Engineer: The target is C-factor from Sauria: MAPLARSVLVTGSNRGIGLELIQQLVKMAEPPEHIFATCRTPTGSPGKEFLPLLKKAAREAAIEEMSCQRAAIINITSKLASIERGFEVMKAPMYPYRASKAALNMVTVCFALELKEEGILCSLIHPGWVKTDMGTQQAPVTVQNSVQGILNVLANLSSASNGAFLDWEGNTLPW

The starting minibinder is: MEVLTLSEFIEWLKEQIKKSKKETAEDYKKALKMYEKFELPKGVKLYYIYEDDDGETRVVEIRPN

Analyst: All structures and effects discussed here are computed predictions, plausible but not verified by measurement.

Engineer: Say whether p.Tyr35Ala/p.Pro41Val/p.Tyr47Gln/p.Thr57Tyr in the binder raises binding.

Analyst: It doesn't; it lowers predicted binding. Tyr47, on the binder's second strand, originally rests against target His34, Phe36 and Leu53. Losing that ring may hurt, but the variant has no reliable pose to show which change matters.

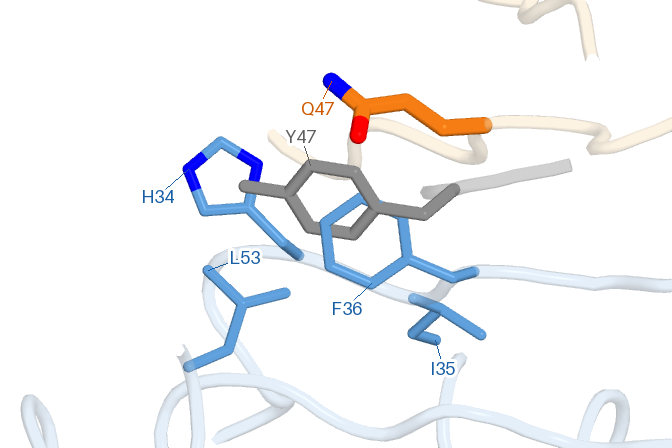
Binder p.Tyr47Gln near target His34, Phe36 and Leu53, with the old side chain gray, the new one orange and target residues blue. Each close-up shows one of several predicted models, with close polar atoms joined by dashes; only those that persist from model to model count as bonds in the text.

Engineer: Does the p.Lys30Glu/p.Thr57Ser variant lose affinity for the target?

Analyst: No, it gains predicted affinity and becomes the running best. On the third strand, Thr57 only grazes target Glu49, whereas Ser57 hydrogen-bonds to the backbone of target Pro46. On the second helix, Lys30 has no steady partner, while Glu30 brushes target Asn14 and the oppositely charged Arg15. Either change could help.

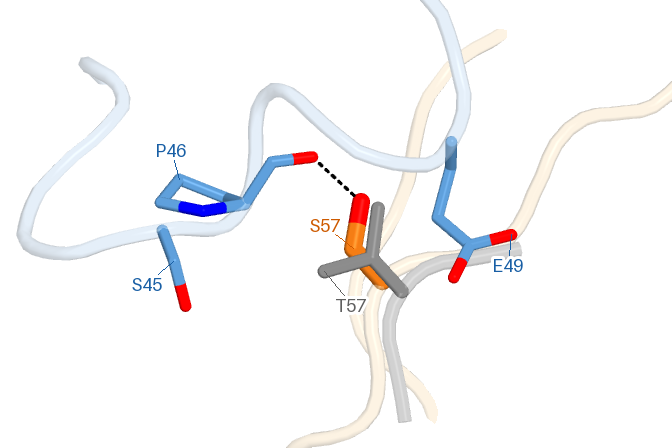
Binder p.Thr57Ser near target Ser45, Pro46 and Glu49.

Engineer: How would p.Ala31Glu/p.Pro41His/p.Tyr47Trp/p.Ser57Asp change the interaction?

Analyst: It would weaken it greatly, by prediction. The changes replace Pro41, in a loop against target Val26, along with the contacting side chains of Tyr47 and Ser57. Without a dependable pose, the cause stays open.

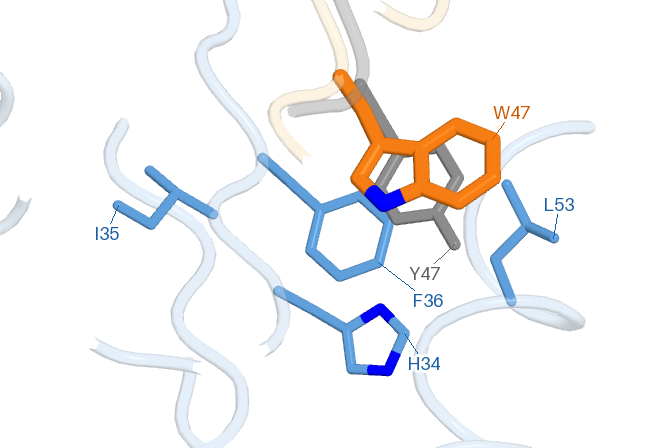
Binder p.Tyr47Trp near target His34, Phe36 and Leu53.

Engineer: Should I expect p.Phe38Trp/p.Ile49Leu to boost binding?

Analyst: No, expect a steep decline. Loop residue 38 still meets target Ile22, Gln23 and Val26, and second-strand residue 49 still meets target Phe36, Thr38 and Phe50. These unchanged contacts don't explain the loss.

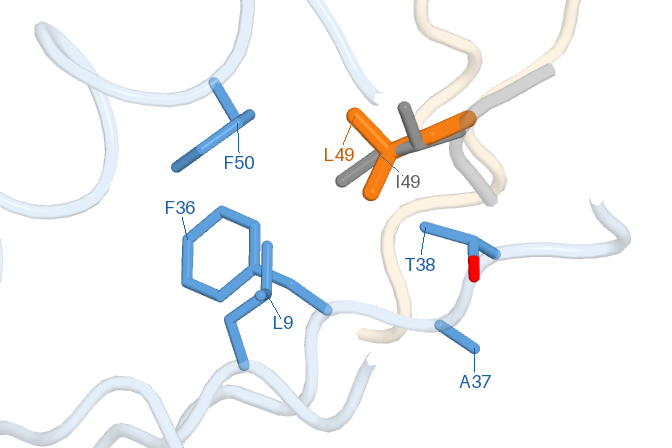
Binder p.Ile49Leu near target Phe36, Thr38 and Phe50.

Engineer: Can I order p.Met34Phe/p.Tyr47Arg/p.Tyr48Phe/p.Ser57Glu without worrying about losing binding?

Analyst: No, predicted binding drops. Both phenylalanines add packing, but Arg47 loses the tyrosine's contacts with target His34 and Leu53, and in this pose Glu57 sits near the like charge of target Glu49. Binder Asp27 also loses its salt bridge to target Arg40.

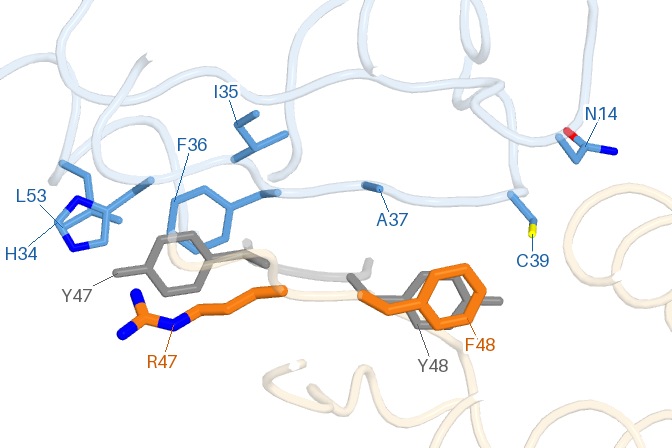
Binder p.Tyr47Arg/p.Tyr48Phe near target His34, Phe36, Cys39 and Leu53.

Engineer: Say whether p.Ile49Leu/p.Tyr50Lys raises binding.

Analyst: It doesn't; computed binding is about flat, so the running best stays. Leu49 trades target Phe36 and Thr38 for Glu49, and Lys50 loses a faint contact with target Cys39. Leucine is tolerated here, which casts suspicion on Trp38 in the earlier pair.

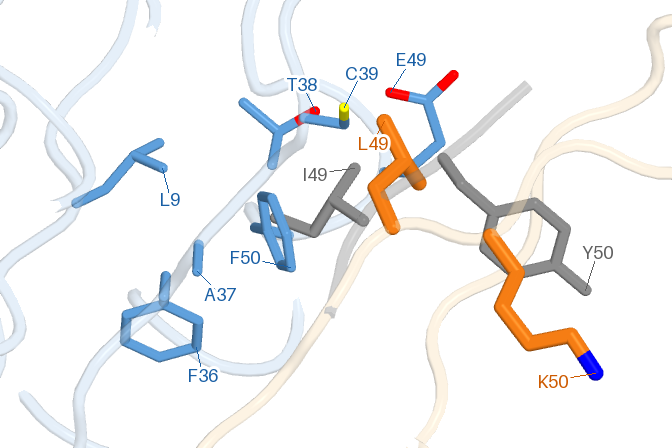
Binder p.Ile49Leu/p.Tyr50Lys near target Phe36, Cys39, Glu49 and Phe50.

Engineer: Does the p.Asp27Lys/p.Pro41Ala variant lose affinity?

Analyst: Yes, much predicted affinity is lost. Ala41 keeps the proline's contact with target Val26. On the second helix, however, Lys27 puts a positive charge beside target Arg40, where aspartate forms a salt bridge. Repulsion is the likelier cause.

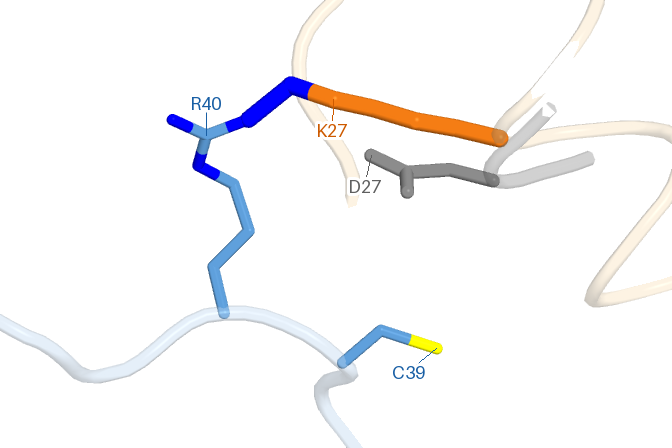
Binder p.Asp27Lys near target Cys39 and Arg40.

Engineer: How would p.Phe38Ile/p.Glu39Ile/p.Lys45Glu/p.Tyr50Met change the interaction?

Analyst: It likely wouldn't change it, by prediction, so nothing carries forward. Ile38 loses target Ile22 and Gln23. On the second strand, Glu45 adds a hydrogen bond to target His34, and Met50 settles against target Cys39 and Arg40. Gains and losses may cancel.

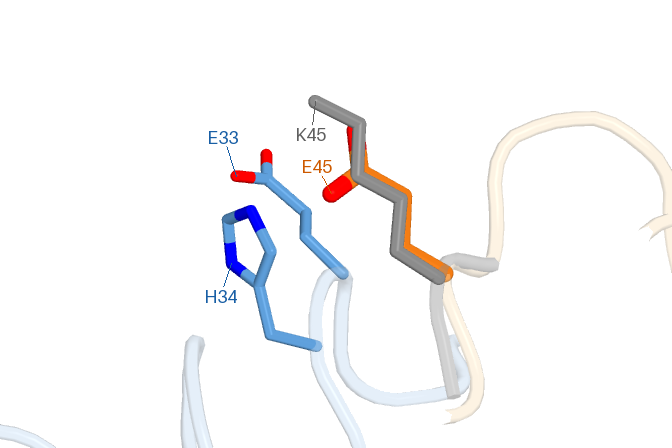
Binder p.Lys45Glu near target Glu33 and His34.

Engineer: Should I expect p.Met34Val to boost binding?

Analyst: Yes, a boost is predicted, making this the running best. On the second helix, valine keeps methionine's contact with target Leu19 and adds target Asn14, which binder Glu30 now also lies against. The shorter hydrophobic side chain may let the helix sit closer.

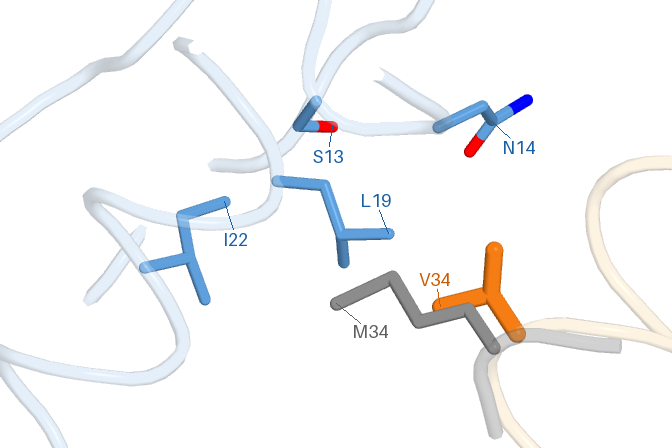
Binder p.Met34Val near target Asn14 and Leu19.

Engineer: Can I order p.Phe38Met without worrying about losing binding?

Analyst: No, binding is expected to drop. Phenylalanine spans Ile22 and Val26 on a target helix, while methionine reaches only Val26. Binder Glu30 and Val34 lose target Asn14, and Glu30's salt bridge to target Arg15 disappears. The ring may help seat this whole region.

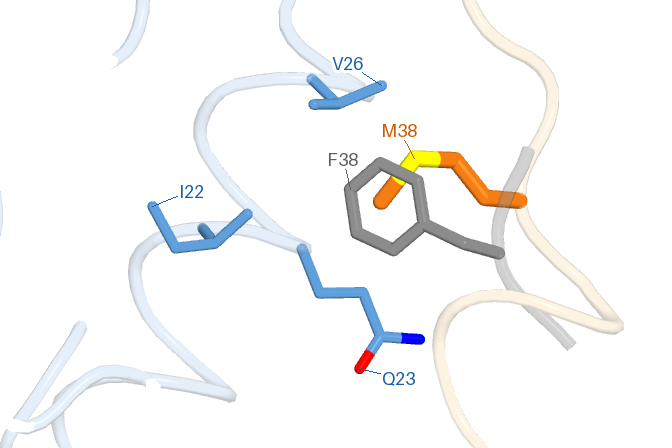
Binder p.Phe38Met near target Ile22, Gln23 and Val26.

Engineer: Say whether p.Glu2Pro/p.Lys33Glu/p.Tyr48Phe/p.Ser57Glu raises binding.

Analyst: It does in the prediction, and all four changes enter the running best. Ser57 by now only skims target Glu49, whereas Glu57 hydrogen-bonds to the target backbone from Gly47 to Phe50. A helix begins there, and its exposed amides should suit a carboxylate. Phe48 swaps a faint contact with target Ala37 for packing against Cys39, while binder residues 2 and 33 lack steady contacts. Phe48 and Glu57 also appear in an earlier losing variant, so context seems to matter.

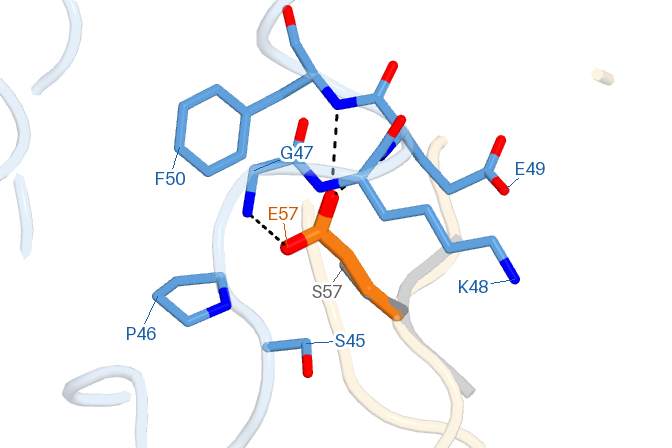
Binder p.Ser57Glu near target Gly47, Lys48, Glu49 and Phe50.

Engineer: Does the p.Asp27Asn/p.Ile49Ala/p.Tyr50Asn/p.Glu56Arg variant lose affinity?

Analyst: Yes, modelled affinity falls sharply. Neutral Asn27 gives up the salt bridge to target Arg40. Ala49 keeps its backbone hydrogen bonds but no longer reaches target Phe36 or Thr38. Both losses plausibly contribute.

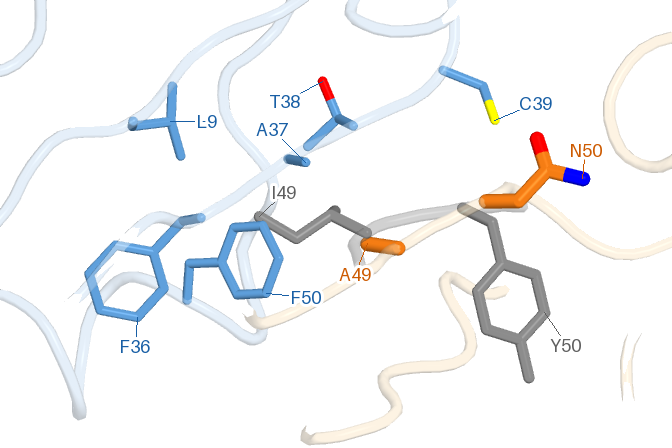
Binder p.Ile49Ala/p.Tyr50Asn near target Phe36, Thr38 and Cys39.

Engineer: How would p.Tyr50Phe/p.Glu57Pro change the interaction?

Analyst: It is predicted to stay about the same, and the running best stands. Binder residue 50 still grazes target Cys39. Pro57 leans on target Glu49 but loses all the glutamate's hydrogen bonds, and the contacts don't explain why that costs so little.

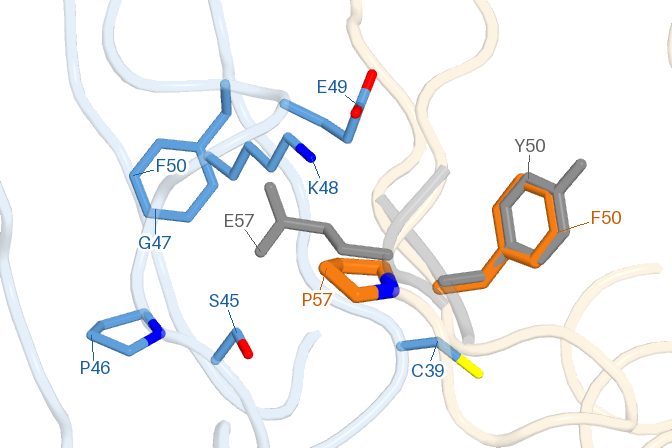
Binder p.Tyr50Phe/p.Glu57Pro near target Cys39 and Gly47 through Phe50.

Engineer: Should I expect p.Glu30Asp/p.Tyr35Asp/p.Ile49Leu/p.Glu57Asp to boost binding?

Analyst: No, expect a large decline. Shorter acids might fall short of target Arg15 from position 30 and of the target backbone from position 57. That is conjecture, since no trustworthy pose emerges.

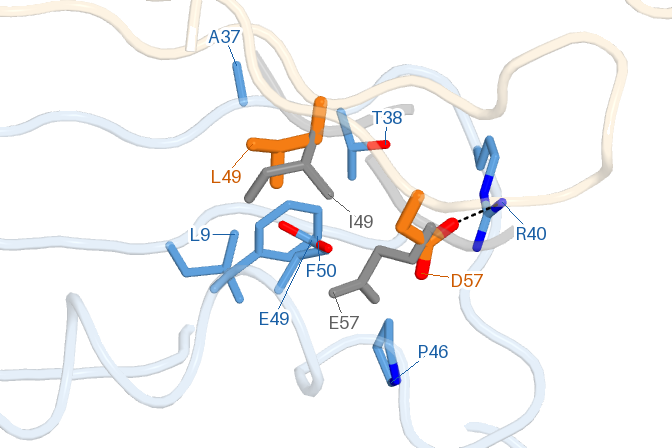
Binder p.Ile49Leu/p.Glu57Asp near target Thr38, Glu49 and Phe50.

Engineer: Can I order p.Lys45Pro/p.Phe48Met/p.Ile49Leu/p.Glu51His without worrying about losing binding?

Analyst: No, predicted binding drops heavily. Lys45 pairs its backbone with target Glu33 and Ile35, and proline lacks the amide hydrogen such pairing uses. This may disrupt the strand, though the variant's placement is too uncertain to tell.

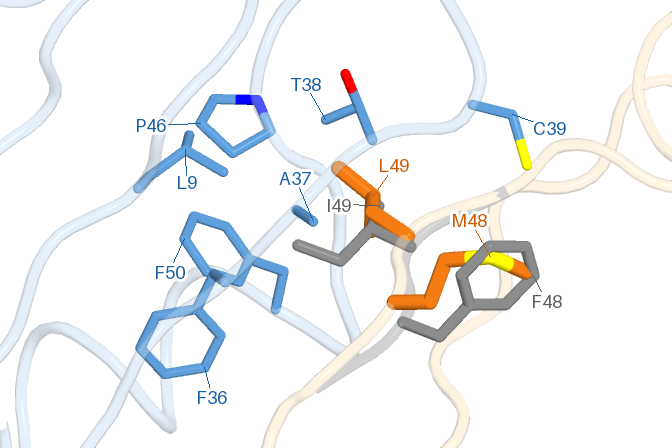
Binder p.Phe48Met/p.Ile49Leu near target Phe36, Cys39 and Phe50.

Engineer: Say whether p.Glu23Tyr/p.Leu46Val/p.Glu51Gly/p.Glu57Ser raises binding.

Analyst: It doesn't; it greatly lowers computed binding. Val46 hardly reaches target Ile35, which leucine rests against, and Ser57 loses the glutamate's bonds to the target backbone. Gly51 could also loosen the second strand. No single cause is isolated.

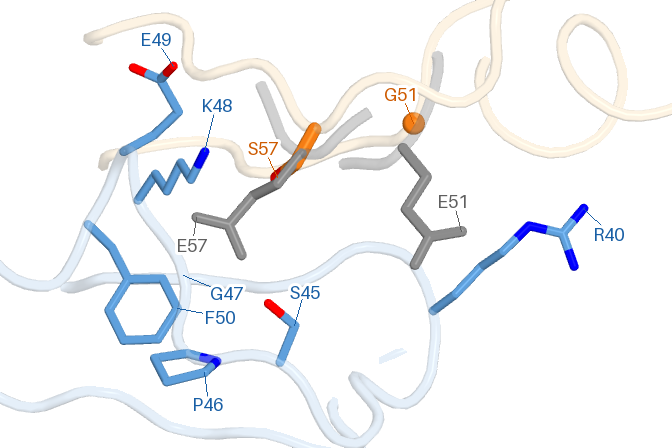
Binder p.Glu51Gly/p.Glu57Ser near target Arg40 and Gly47 through Phe50.

Engineer: Does the p.Glu23Ala/p.Val34Asp/p.Glu39Tyr/p.Leu46Val variant lose affinity?

Analyst: Yes, the predicted loss is large. Asp34 loses target Asn14 and sets a charge against hydrophobic target Leu19, probably a poor match. Glu30's salt bridge to target Arg15 goes, and Val46 again falls short of target Ile35. A new backbone hydrogen bond from Tyr39 to target Gln23 apparently cannot compensate.

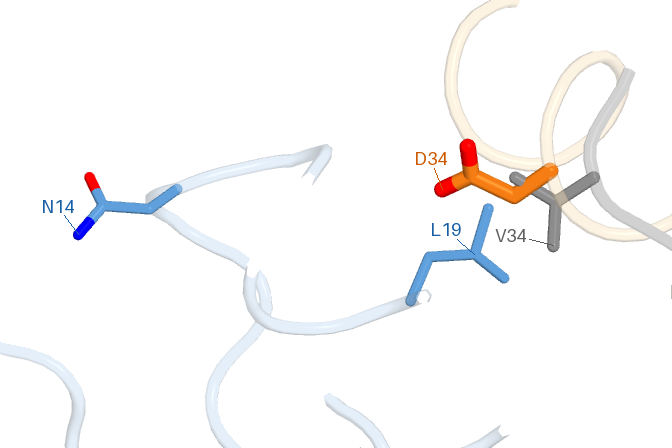
Binder p.Val34Asp near target Asn14 and Leu19.

Engineer: How would p.Phe38Tyr/p.Glu57Thr change the interaction?

Analyst: It is expected to weaken it severely. Tyr38 loses target Ile22, and Thr57 loses the bonds to the target backbone. Since the Pro57 variant sheds those bonds at little cost, the added hydroxyl near a hydrophobic patch is suspect, though threonine may contribute.

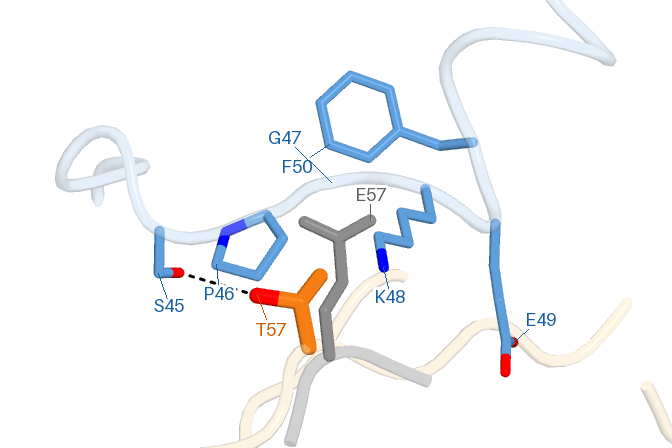
Binder p.Glu57Thr near target Ser45 through Phe50.

Engineer: Should I expect p.Tyr47Phe/p.Ile49Gln to boost binding?

Analyst: No, expect a major decline. Phe47 keeps the tyrosine's contacts and adds target Phe50, while Gln49 loses target Phe36. A polar amide beside aromatic rings seems the likelier problem, although packing against target Asn14 and Ile35 also diminishes elsewhere.

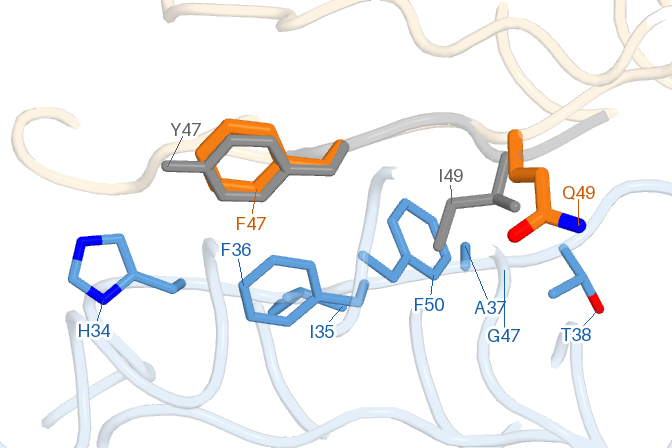
Binder p.Tyr47Phe/p.Ile49Gln near target His34, Phe36, Thr38 and Phe50.

Engineer: Which design is best overall?

Analyst: It carries p.Glu2Pro/p.Lys30Glu/p.Lys33Glu/p.Met34Val/p.Tyr48Phe/p.Thr57Glu, has a confidently modelled interface and is predicted to bind far better than the start: MPVLTLSEFIEWLKEQIKKSKKETAEDYKEALEVYEKFELPKGVKLYFIYEDDDGEERVVEIRPN

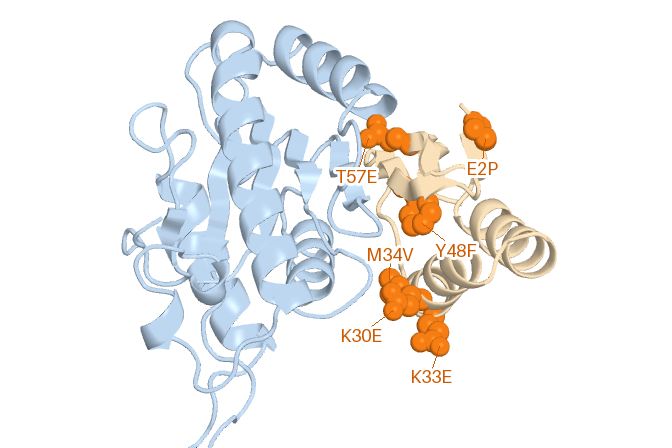
The final complex, with the target pale blue, the binder pale orange and side chains that differ from the start as orange spheres.

Engineer: What does this target want from a binder?

Analyst: The predictions favor a strand whose residues 45, 47 and 49 pair with the target backbone at Glu33, Ile35, Ala37 and Cys39. Along it, they favor Leu46 against target Ile35, an aromatic Tyr47 over target His34, Phe36 and Leu53, and hydrophobic Ile49 against target Phe36, Thr38 and Phe50.

Beside the strand, compact Val34 suits target Asn14 and Leu19, and Phe38 suits target Ile22 and Val26. Only these two preferences rest on single changes. Acidic Asp27 and Glu30 complement target Arg40 and Arg15, and Glu57 caps a target helix, although a variant with proline there fares similarly.

The predictions argue against methionine at binder position 38. With less certainty, because the changes come in groups, they also disfavor tyrosine or tryptophan at 38, losing the acid at 27, aspartate at 34, proline at 45, valine at 46, and a tiny or polar side chain at 49.